# Nanobody substitutions against a Streptomyces carrier domain-containing protein

Target, a carrier domain-containing protein from Streptomyces: MTGSPATPDEDRLIEPLRAIWAEVLGRDVEPDDDFLDLGGGSLHAIRIVHRVEEEYATELSVRSVLETRTVVRMARHLARVLHTERP

Starting nanobody (both chains numbered sequentially): EVQLVESGGGLVRAGGSLRLSCAASLRPEDINKYLMGWFRQDPGKEREFVAAINLAVDITSYPDSVKGRFTISKDNARNAVYLQMNNLKPEDTAVYYCAVRIYDRELGRLVDYWGQGTQVTVSS

Structure prediction before any mutation:
């Protein structure tokens, strides 16, 4: 299966999500940085979720931010959610 | 706040094609930040999902009943989406509704808006 949307979708989501994390956390963020090591907490996770819901028109749980721990893993999760989404 | 205008419905013979369009009145800050789709409903039945496109990532989805026959696409210049319906069957007869899901910044959550519907009739 060539050109699967899921693989390109993960890659293209990394930089936008990294930018959202950096804005909310108020610091530089690398894609593999651990959310908790960056000083992330519940309020930051809520703000990240609201920004993602605004940018991508899809629901995302605060729990998903805490469970994925990194921008890379969050991008993978979000790509999966976007491919199963129905209005 | 958001208004949806559907068009393109009508009467067609089985095996034929129709193209529906849906235009949305969006604010500049909402461009490409919405999920838009089509549903259909026969009288006395529940609304059935037909097609969706997430404008932020251009990801489309379809149920098995229309996959391969229907294609949803976007026109960024007009904030519109189209539903190309090919190889139409009598069971595709329904009122087709456009819907959009978009983030409401005042409410802090996603909200859905619906069009008034356009009739599609497929005769045998």
């Amino acid at each position: 299966m060539t050109g699967s949307p899921a693989t390109p979708d993960e890659d293209r989501l990394i930089e936008p999500l990294r930018a959202i994390w950096a804005e909310v956390l108020g610091r530089d963020v690398e894609p593999d940085d651990d959310f908790l090591d960056l000083g992330g907490g519940s309020l930051h996770a809520i703000r990240i979720v609201h920004r993602v819901e605004e940018e991508y028109a899809t629901e995302l749980s605060v729990r998903s931010v805490l469970e994925t721990r990194t921008v890379v893993r969050m991008a993978r999760h979000l790509a999966r959610v976007l491919h199963t989404e129905r209005p | 706040e958001v208004q949806l205008v559907e068009s393109g419905g009508g009467l067609v013979r089985a095996g034929g094609s129709l193209r529906l369009s849906c235009a949305a009145s969006l604010r500049p800050e909402d461009i490409n930040k919405y999920l838009m789709g089509w549903f259909r409903q026969d009288p006395g039945k529940e609304r059935e999902f037909v097609a969706a496109i997430n404008l932020a990532v251009d990801i489309t989805s379809y149920p098995d009943s229309v996959k391969g026959r229907f294609t949803i696409s976007k026109d960024n210049a007009r904030n519109a989406v189209y539903l190309q319906m090919n190889n139409l069957k009598p069971e595709d007869t329904a009122v087709y509704y456009c819907a959009v899901r978009i983030y409401d910044r005042e409410l802090g959550r996603l909200v859905d808006y619906w069009g008034q519907g356009t009739q599609v009739t497929v005769s045998s």

All structures, and every gain, loss or lack of change described here, are computed predictions rather than measurements.

## Variant 1: Ile31Arg, Asn32Gly and Asp112Ser

In the starting binder, Ile31 (CDR1) and Asp112 (CDR3) have no stable contact with the target, while Asn32 (CDR1) grazes target Glu55. The variant scores above the starting design and becomes the template.

Arg31 and Gly32 make no lasting contact, and Ser112 lightly touches target Pro87. Elsewhere, binder Ala99 now meets Pro87, and binder Arg101 hydrogen-bonds to the target's Ala57 backbone. Removing a negative charge and adding a positive one may suit this glutamate-rich surface, although no substitution can be credited individually.

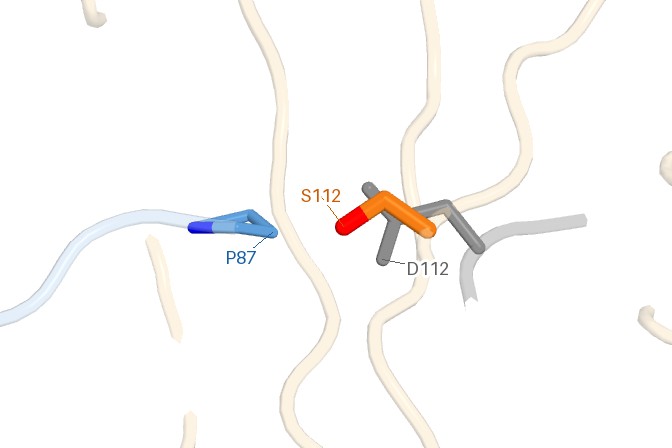
Asp112Ser beside target Pro87, with the old side chain gray, the new one orange and the target blue. Here and below, any dashes link polar atoms that lie close in one sampled model; the discussion ignores those that don't recur across predictions.

## Variant 2: Ile59Val and Leu110Ile

Binder Ile59 (CDR2) rests against target Asp9, Leu82 and His83, and binder Leu110 (CDR3) against target Glu53, Ala57, Thr58 and Glu59. Together, these conservative substitutions are predicted to be strongly deleterious, and neither is kept.

Ile110 retains all four partners, but Val59 reaches only His83. Binder Arg101 trades its Ala57 hydrogen bond for a salt bridge to target Glu59, and binder Asn54 loses its bond to target Glu85. Shortening residue 59 plausibly leaves the target helices less well covered.

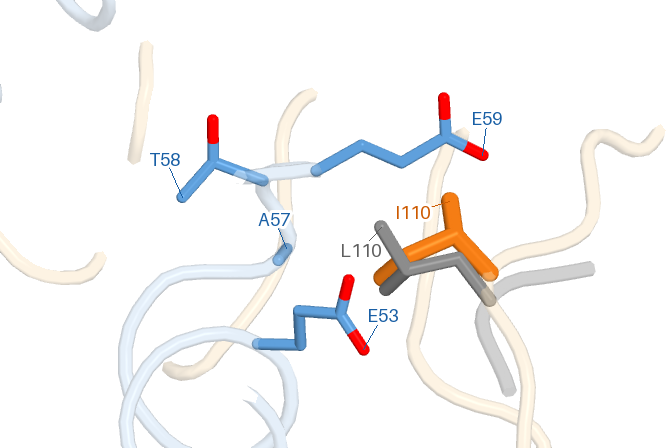
Leu110Ile with target Glu53, Ala57, Thr58 and Glu59.

## Variant 3: Asp30Tyr and Tyr34Ala

Both positions lie in CDR1, where Asp30 has no stable target contact and Tyr34 only brushes target Ala57. The pair is predicted to be beneficial and enters the template.

Neither new residue adds a contact. Binder Val57 shifts from target Leu82 to Leu13, while binder Asn54 and Leu110 lose contact with target Glu85 and Glu53, respectively. These rearrangements do not explain the gain; removal of another acidic residue, or of bulk at 34, may contribute.

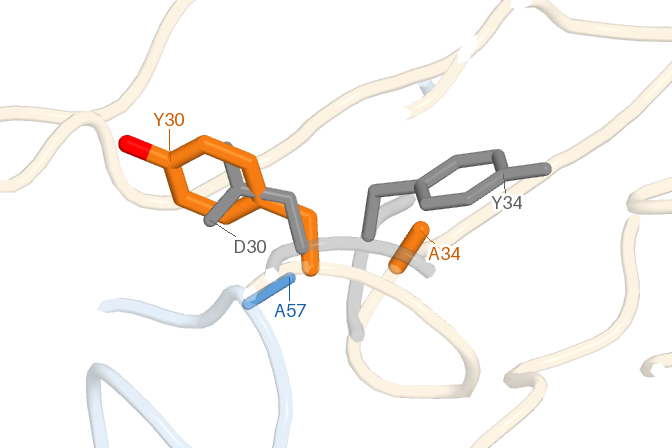
Tyr34Ala and Asp30Tyr, shown with target Ala57.

## Variant 4: Tyr103Lys and Leu110Arg

In CDR3, Tyr103 lies against target His50, Glu53 and Glu54, and Leu110 against target Ala57, Thr58 and Glu59. The variant scores about level with the template, which is retained.

Lys103 forms salt bridges to target Glu53 and Glu59. Arg110 pairs with Glu59 and Glu85 and makes a backbone hydrogen bond to Glu59. The cost of desolvating these charges, together with lost packing against His50 and Ala57, may cancel the benefit.

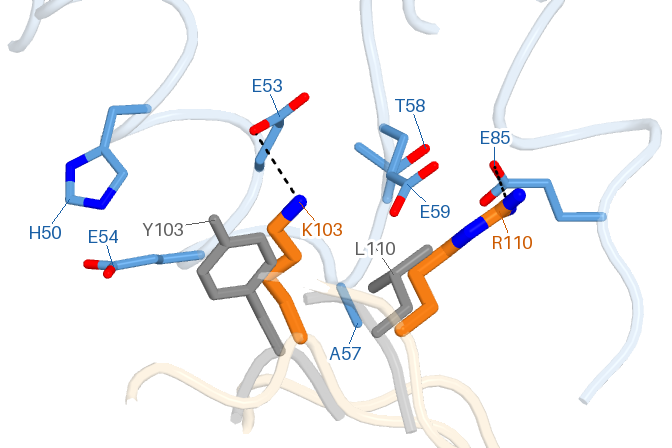
Tyr103Lys and Leu110Arg with target residues including Glu53, Glu59 and Glu85.

## Variant 5: Ala34Tyr and Ser112Asn

Binder Ala34 and Ser112 make only marginal contact with target Ala57 and Pro87, respectively. Restoring tyrosine at 34 while enlarging 112 scores far below the template, and both changes are discarded.

The new side chains remain peripheral. Binder Lys33 loses its packing against target Glu55, and binder Val57 moves from target Leu13 back to Leu82. That reverses the shift in variant 3, suggesting that residue 34 influences how the neighboring loops sit, though Asn112 may share responsibility.

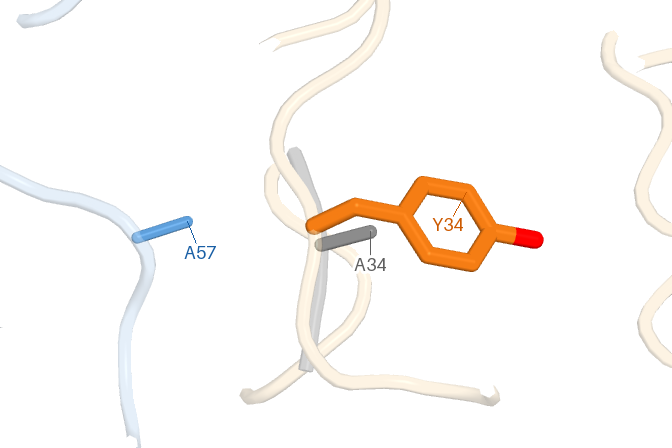
Ala34Tyr beside target Ala57.

## Variant 6: Ala34Met and Asn54Val

Binder Ala34 grazes target Ala57, while Asn54 (CDR2) hydrogen-bonds to the backbone of target Tyr56. The predicted effect is neutral, so the template stands.

Met34 stays at the margin. Val54 replaces the hydrogen bond with packing against target Tyr56 and Leu82, and binder Val57 adds packing against target Arg12. A compact nonpolar contact appears able to compensate for the polar one.

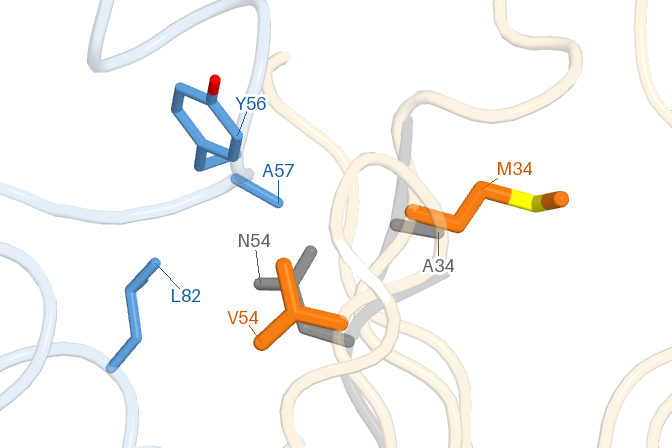
Asn54Val and Ala34Met with target Tyr56, Ala57 and Leu82.

## Variant 7: Leu35Ile, Tyr103Lys and Leu110Arg

This variant repeats the CDR3 pair of variant 4 and also changes Leu35 (CDR1), which contacts target Glu85, Arg86 and Pro87. It scores neither above nor below the template and is not adopted.

Ile35 keeps those partners and adds target Ala57. The salt bridges of Lys103 and Arg110 recur, but binder Arg101 loses its bonds to target Ala57 and Glu85. Comparison with variant 4 suggests that either aliphatic isomer serves at 35.

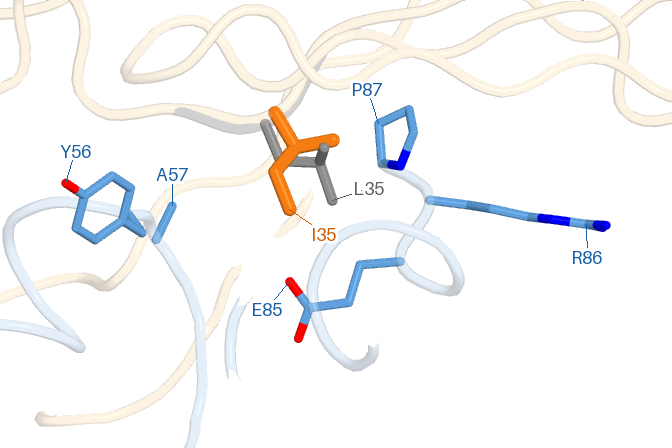
Leu35Ile with target Tyr56, Ala57, Glu85, Arg86 and Pro87.

## Variant 8: Asp58Gly and Tyr103Lys

Binder Asp58 (CDR2) lightly touches target Arg12, and Tyr103 contacts target His50, Glu53 and Glu54. This combination scores above the template and replaces it.

Lys103 lies along both glutamates and forms a salt bridge to Glu53. Gly58 remains marginal, but neighboring Ile59 now also reaches target Ala79. Glycine may let CDR2 settle closer while removing another negative charge. Since Lys103 gave no net gain alongside Arg110, the benefit may depend on Gly58, on keeping Leu110, or on both.

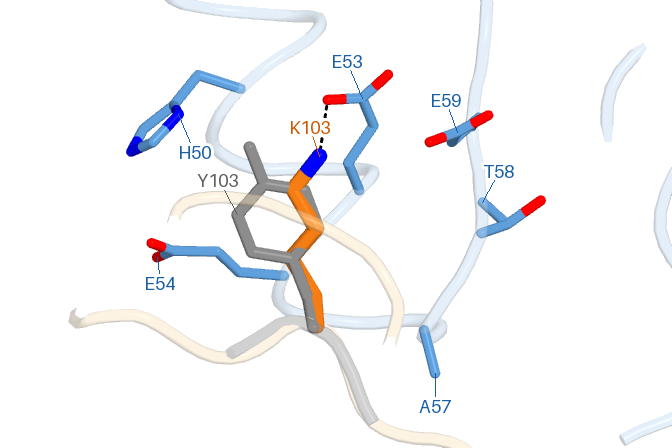
Tyr103Lys with nearby target residues, including His50, Glu53 and Glu54.

## Variant 9: Ile59Thr and Ser61Gly

In CDR2, Ile59 spans target Asp9, Ala79, Leu82 and His83, and Ser61 hydrogen-bonds to the His83 backbone. The double substitution is predicted to be deleterious and is dropped.

Thr59 gains a hydrogen bond to Asp9 but loses the other three partners, and Gly61 has no steady contact. One new polar interaction probably cannot repay the lost packing and the missing serine hydroxyl.

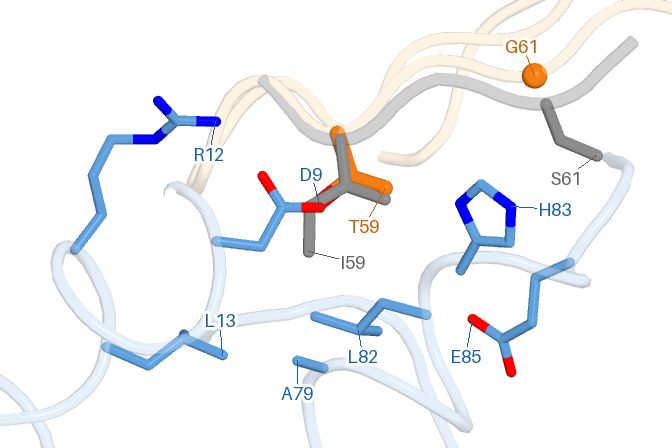
Ile59Thr and Ser61Gly with target residues including Asp9, Ala79, Leu82 and His83.

## Variant 10: Asn54Leu, Ala56Pro and Leu110Phe

Binder Asn54 bonds to the backbone of target Tyr56, binder Ala56 rests against that same tyrosine, and Leu110 covers target residues 57–59. The result falls far below the template, which is unchanged.

Leu54 contacts target Tyr56 and Leu82, and Phe110 keeps leucine's partners, but Pro56 only skims target Glu55 and Tyr56. The backbone hydrogen bond to target Arg12 passes from binder Val57 to Gly58. Binder Ile59 exchanges target Ala79 for Leu13, and Ser61 loses its His83 bond. Proline may distort CDR2, though its effect is not isolated.

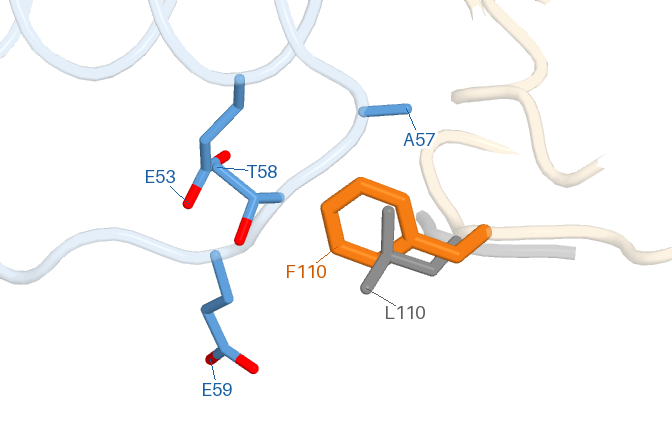
Leu110Phe with target Glu53, Ala57, Thr58 and Glu59.

## Variant 11: Ala56Ile and Arg105Lys

Binder Ala56 contacts target Tyr56, and Arg105 (CDR3) lies against target Glu54. A strongly deleterious effect is predicted, and the pair is not carried forward.

Both replacements keep their partners, and only the packing of binder Lys33 against target Glu55 disappears. The contacts say little about so large a drop, although a branched side chain may crowd position 56.

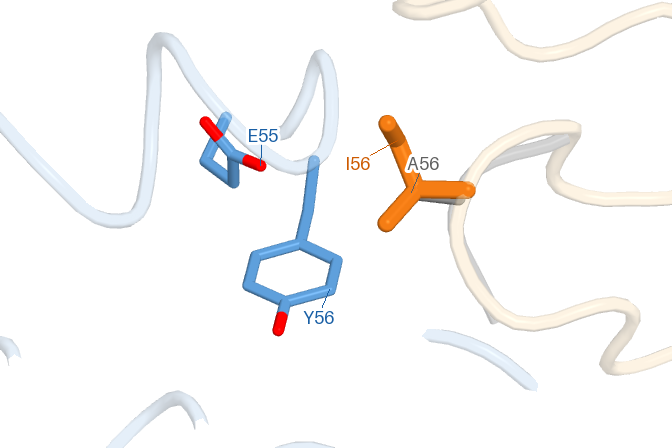
Ala56Ile beside target Glu55 and Tyr56.

## Variant 12: Leu110Tyr and Ser112Leu

Binder Leu110 covers target Ala57, Thr58 and Glu59, while Ser112 grazes target Pro87. With both enlarged, the variant scores far below the template and is set aside.

Tyr110 adds hydrogen bonds to the Ala57 and Thr58 backbone, and binder Leu112 and Ala52 both press against Pro87. However, binder Lys33 loses its packing and salt bridge with target Glu55, and Ile59 loses target Ala79. Extra CDR3 bulk may displace the other loops.

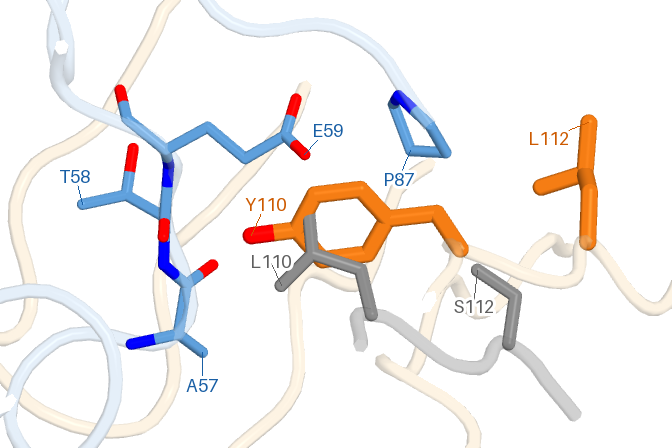
Leu110Tyr and Ser112Leu with target Ala57, Thr58, Glu59 and Pro87.

## Variant 13: Asn54Ser and Arg105Ser

Binder Asn54 supplies a hydrogen bond to the target's Tyr56 backbone, and Arg105 contacts target Glu54. The two serines are predicted to be deleterious, leaving the template in place.

Ser54 only brushes target Tyr56 and Leu82, and Ser105 scarcely reaches Glu54, although binder Val57 gains packing against target Arg12. Unlike valine, serine at 54 offers little in exchange for the hydrogen bond. Losing a positive charge at 105 may also matter.

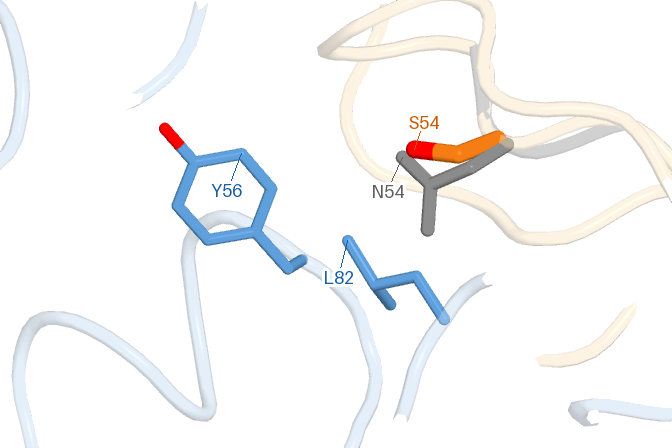
Asn54Ser with target Tyr56 and Leu82.

## Variant 14: Val57Met and Ile59Asn

Binder Val57 (CDR2) contacts target Leu13 and Tyr56 and makes a backbone hydrogen bond to target Arg12. Binder Ile59 covers target Asp9, Ala79, Leu82 and His83. The variant scores below the template and is not kept.

Met57 preserves valine's interactions and extends to Asp9, Ala79 and Leu82. Asn59 only hydrogen-bonds to the Leu82 backbone, and binder Ser61 loses its His83 bond. Methionine's longer reach apparently does not make up for losing isoleucine.

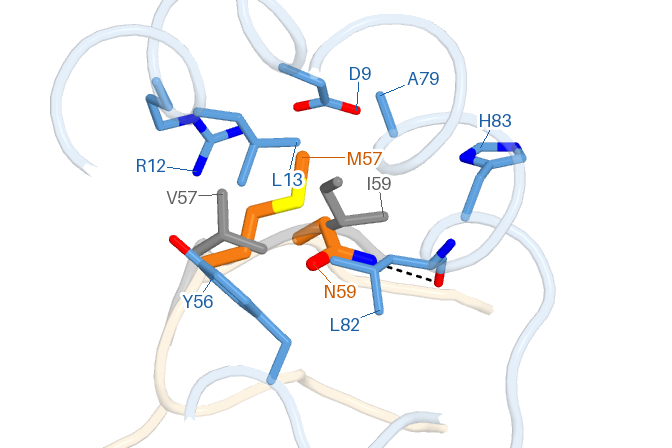
Val57Met and Ile59Asn with target residues including Leu13, Tyr56, Ala79 and Leu82.

## Variant 15: Gly32Leu, Ile59Asn and Lys103Arg

Binder Gly32 skims target Glu55, Ile59 spans target Asp9, Ala79, Leu82 and His83, and Lys103 pairs with target Glu53. These substitutions are predicted to be strongly deleterious, and none is retained.

Leu32 makes no stable contact, Asn59 touches Asp9 and bonds to the Leu82 backbone, and Arg103 reproduces lysine's interactions. Added packing by binder Val57, Ser61 and Arg101 does not rescue the variant. Reduced coverage at 59 likely contributes, and replacing glycine may strain CDR1.

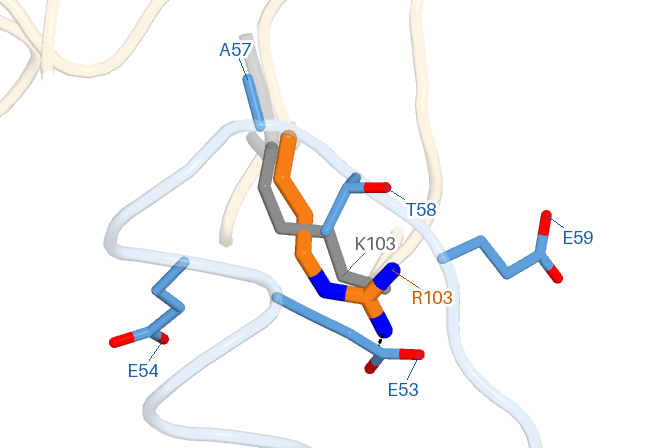
Lys103Arg with target Glu53, Glu54, Ala57, Thr58 and Glu59.

## Variant 16: Gly58Trp and Leu110Trp

Binder Gly58 grazes target Arg12, and Leu110 lies along target residues 57–59. The two tryptophans score far below the template and are discarded.

Neither ring gains a partner. Binder Lys33 and Ile59 lose packing against target Glu55 and Ala79, respectively, and Arg101 loses its bond to target Ala57. Bulk at either position may prevent close approach.

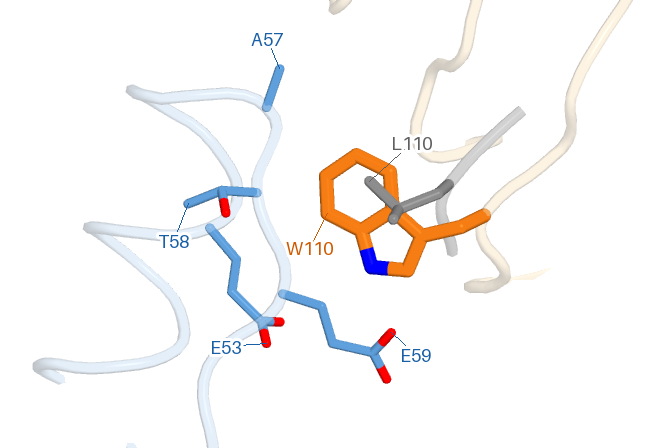
Leu110Trp with target Glu53, Ala57, Thr58 and Glu59.

## Final design and target preferences

Variant 8 is the best design and scores far above the start, with a confidently predicted interface. It carries Asp30Tyr, Ile31Arg, Asn32Gly, Tyr34Ala, Asp58Gly, Tyr103Lys and Asp112Ser.

Final sequence: EVQLVESGGGLVRAGGSLRLSCAASLRPEYRGKALMGWFRQDPGKEREFVAAINLAVGITSYPDSVKGRFTISKDNARNAVYLQMNNLKPEDTAVYYCAVRIKDRELGRLVSYWGQGTQVTVSS

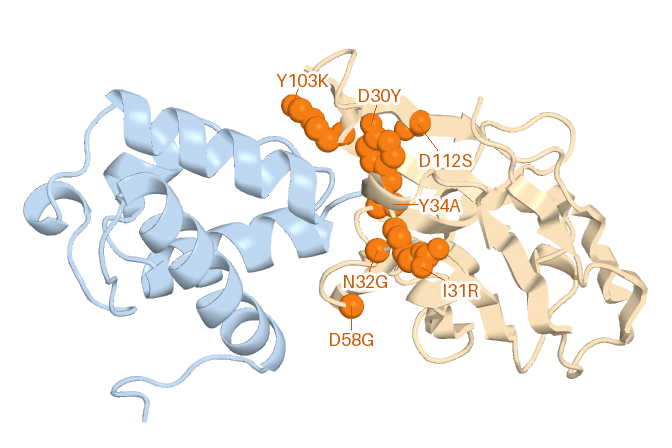
The final complex, with the target pale blue, the binder pale orange and side chains that differ from the start as orange spheres.

The predictions favor nonpolar CDR2 residues against the target helices: binder Ala56 and Val57 at target Tyr56, and binder Ile59 across target Asp9, Ala79, Leu82 and His83. Binder Asn54 and Ser61 add hydrogen bonds to the target backbone, although valine appears tolerated at 54. The target's Glu85–Pro87 tail is held by the nonpolar binder residues Leu35, Phe39, Phe49 and Ala99, together with Arg101.

Basic side chains are favored opposite the target's glutamates, with binder Lys33 at Glu55, Arg101 at Glu85, Lys103 at Glu53 and Arg105 at Glu54. Further salt bridges do not necessarily help. Leucine suits binder position 110, where flexible arginine also appears tolerated.

Because substitutions were always combined, individual preferences remain inferences. The predictions favor small, uncharged residues at binder positions 32, 58 and 112. They argue against shorter or polar side chains at 59, proline or isoleucine at 56, tyrosine at 34, and isoleucine or aromatic rings at 110.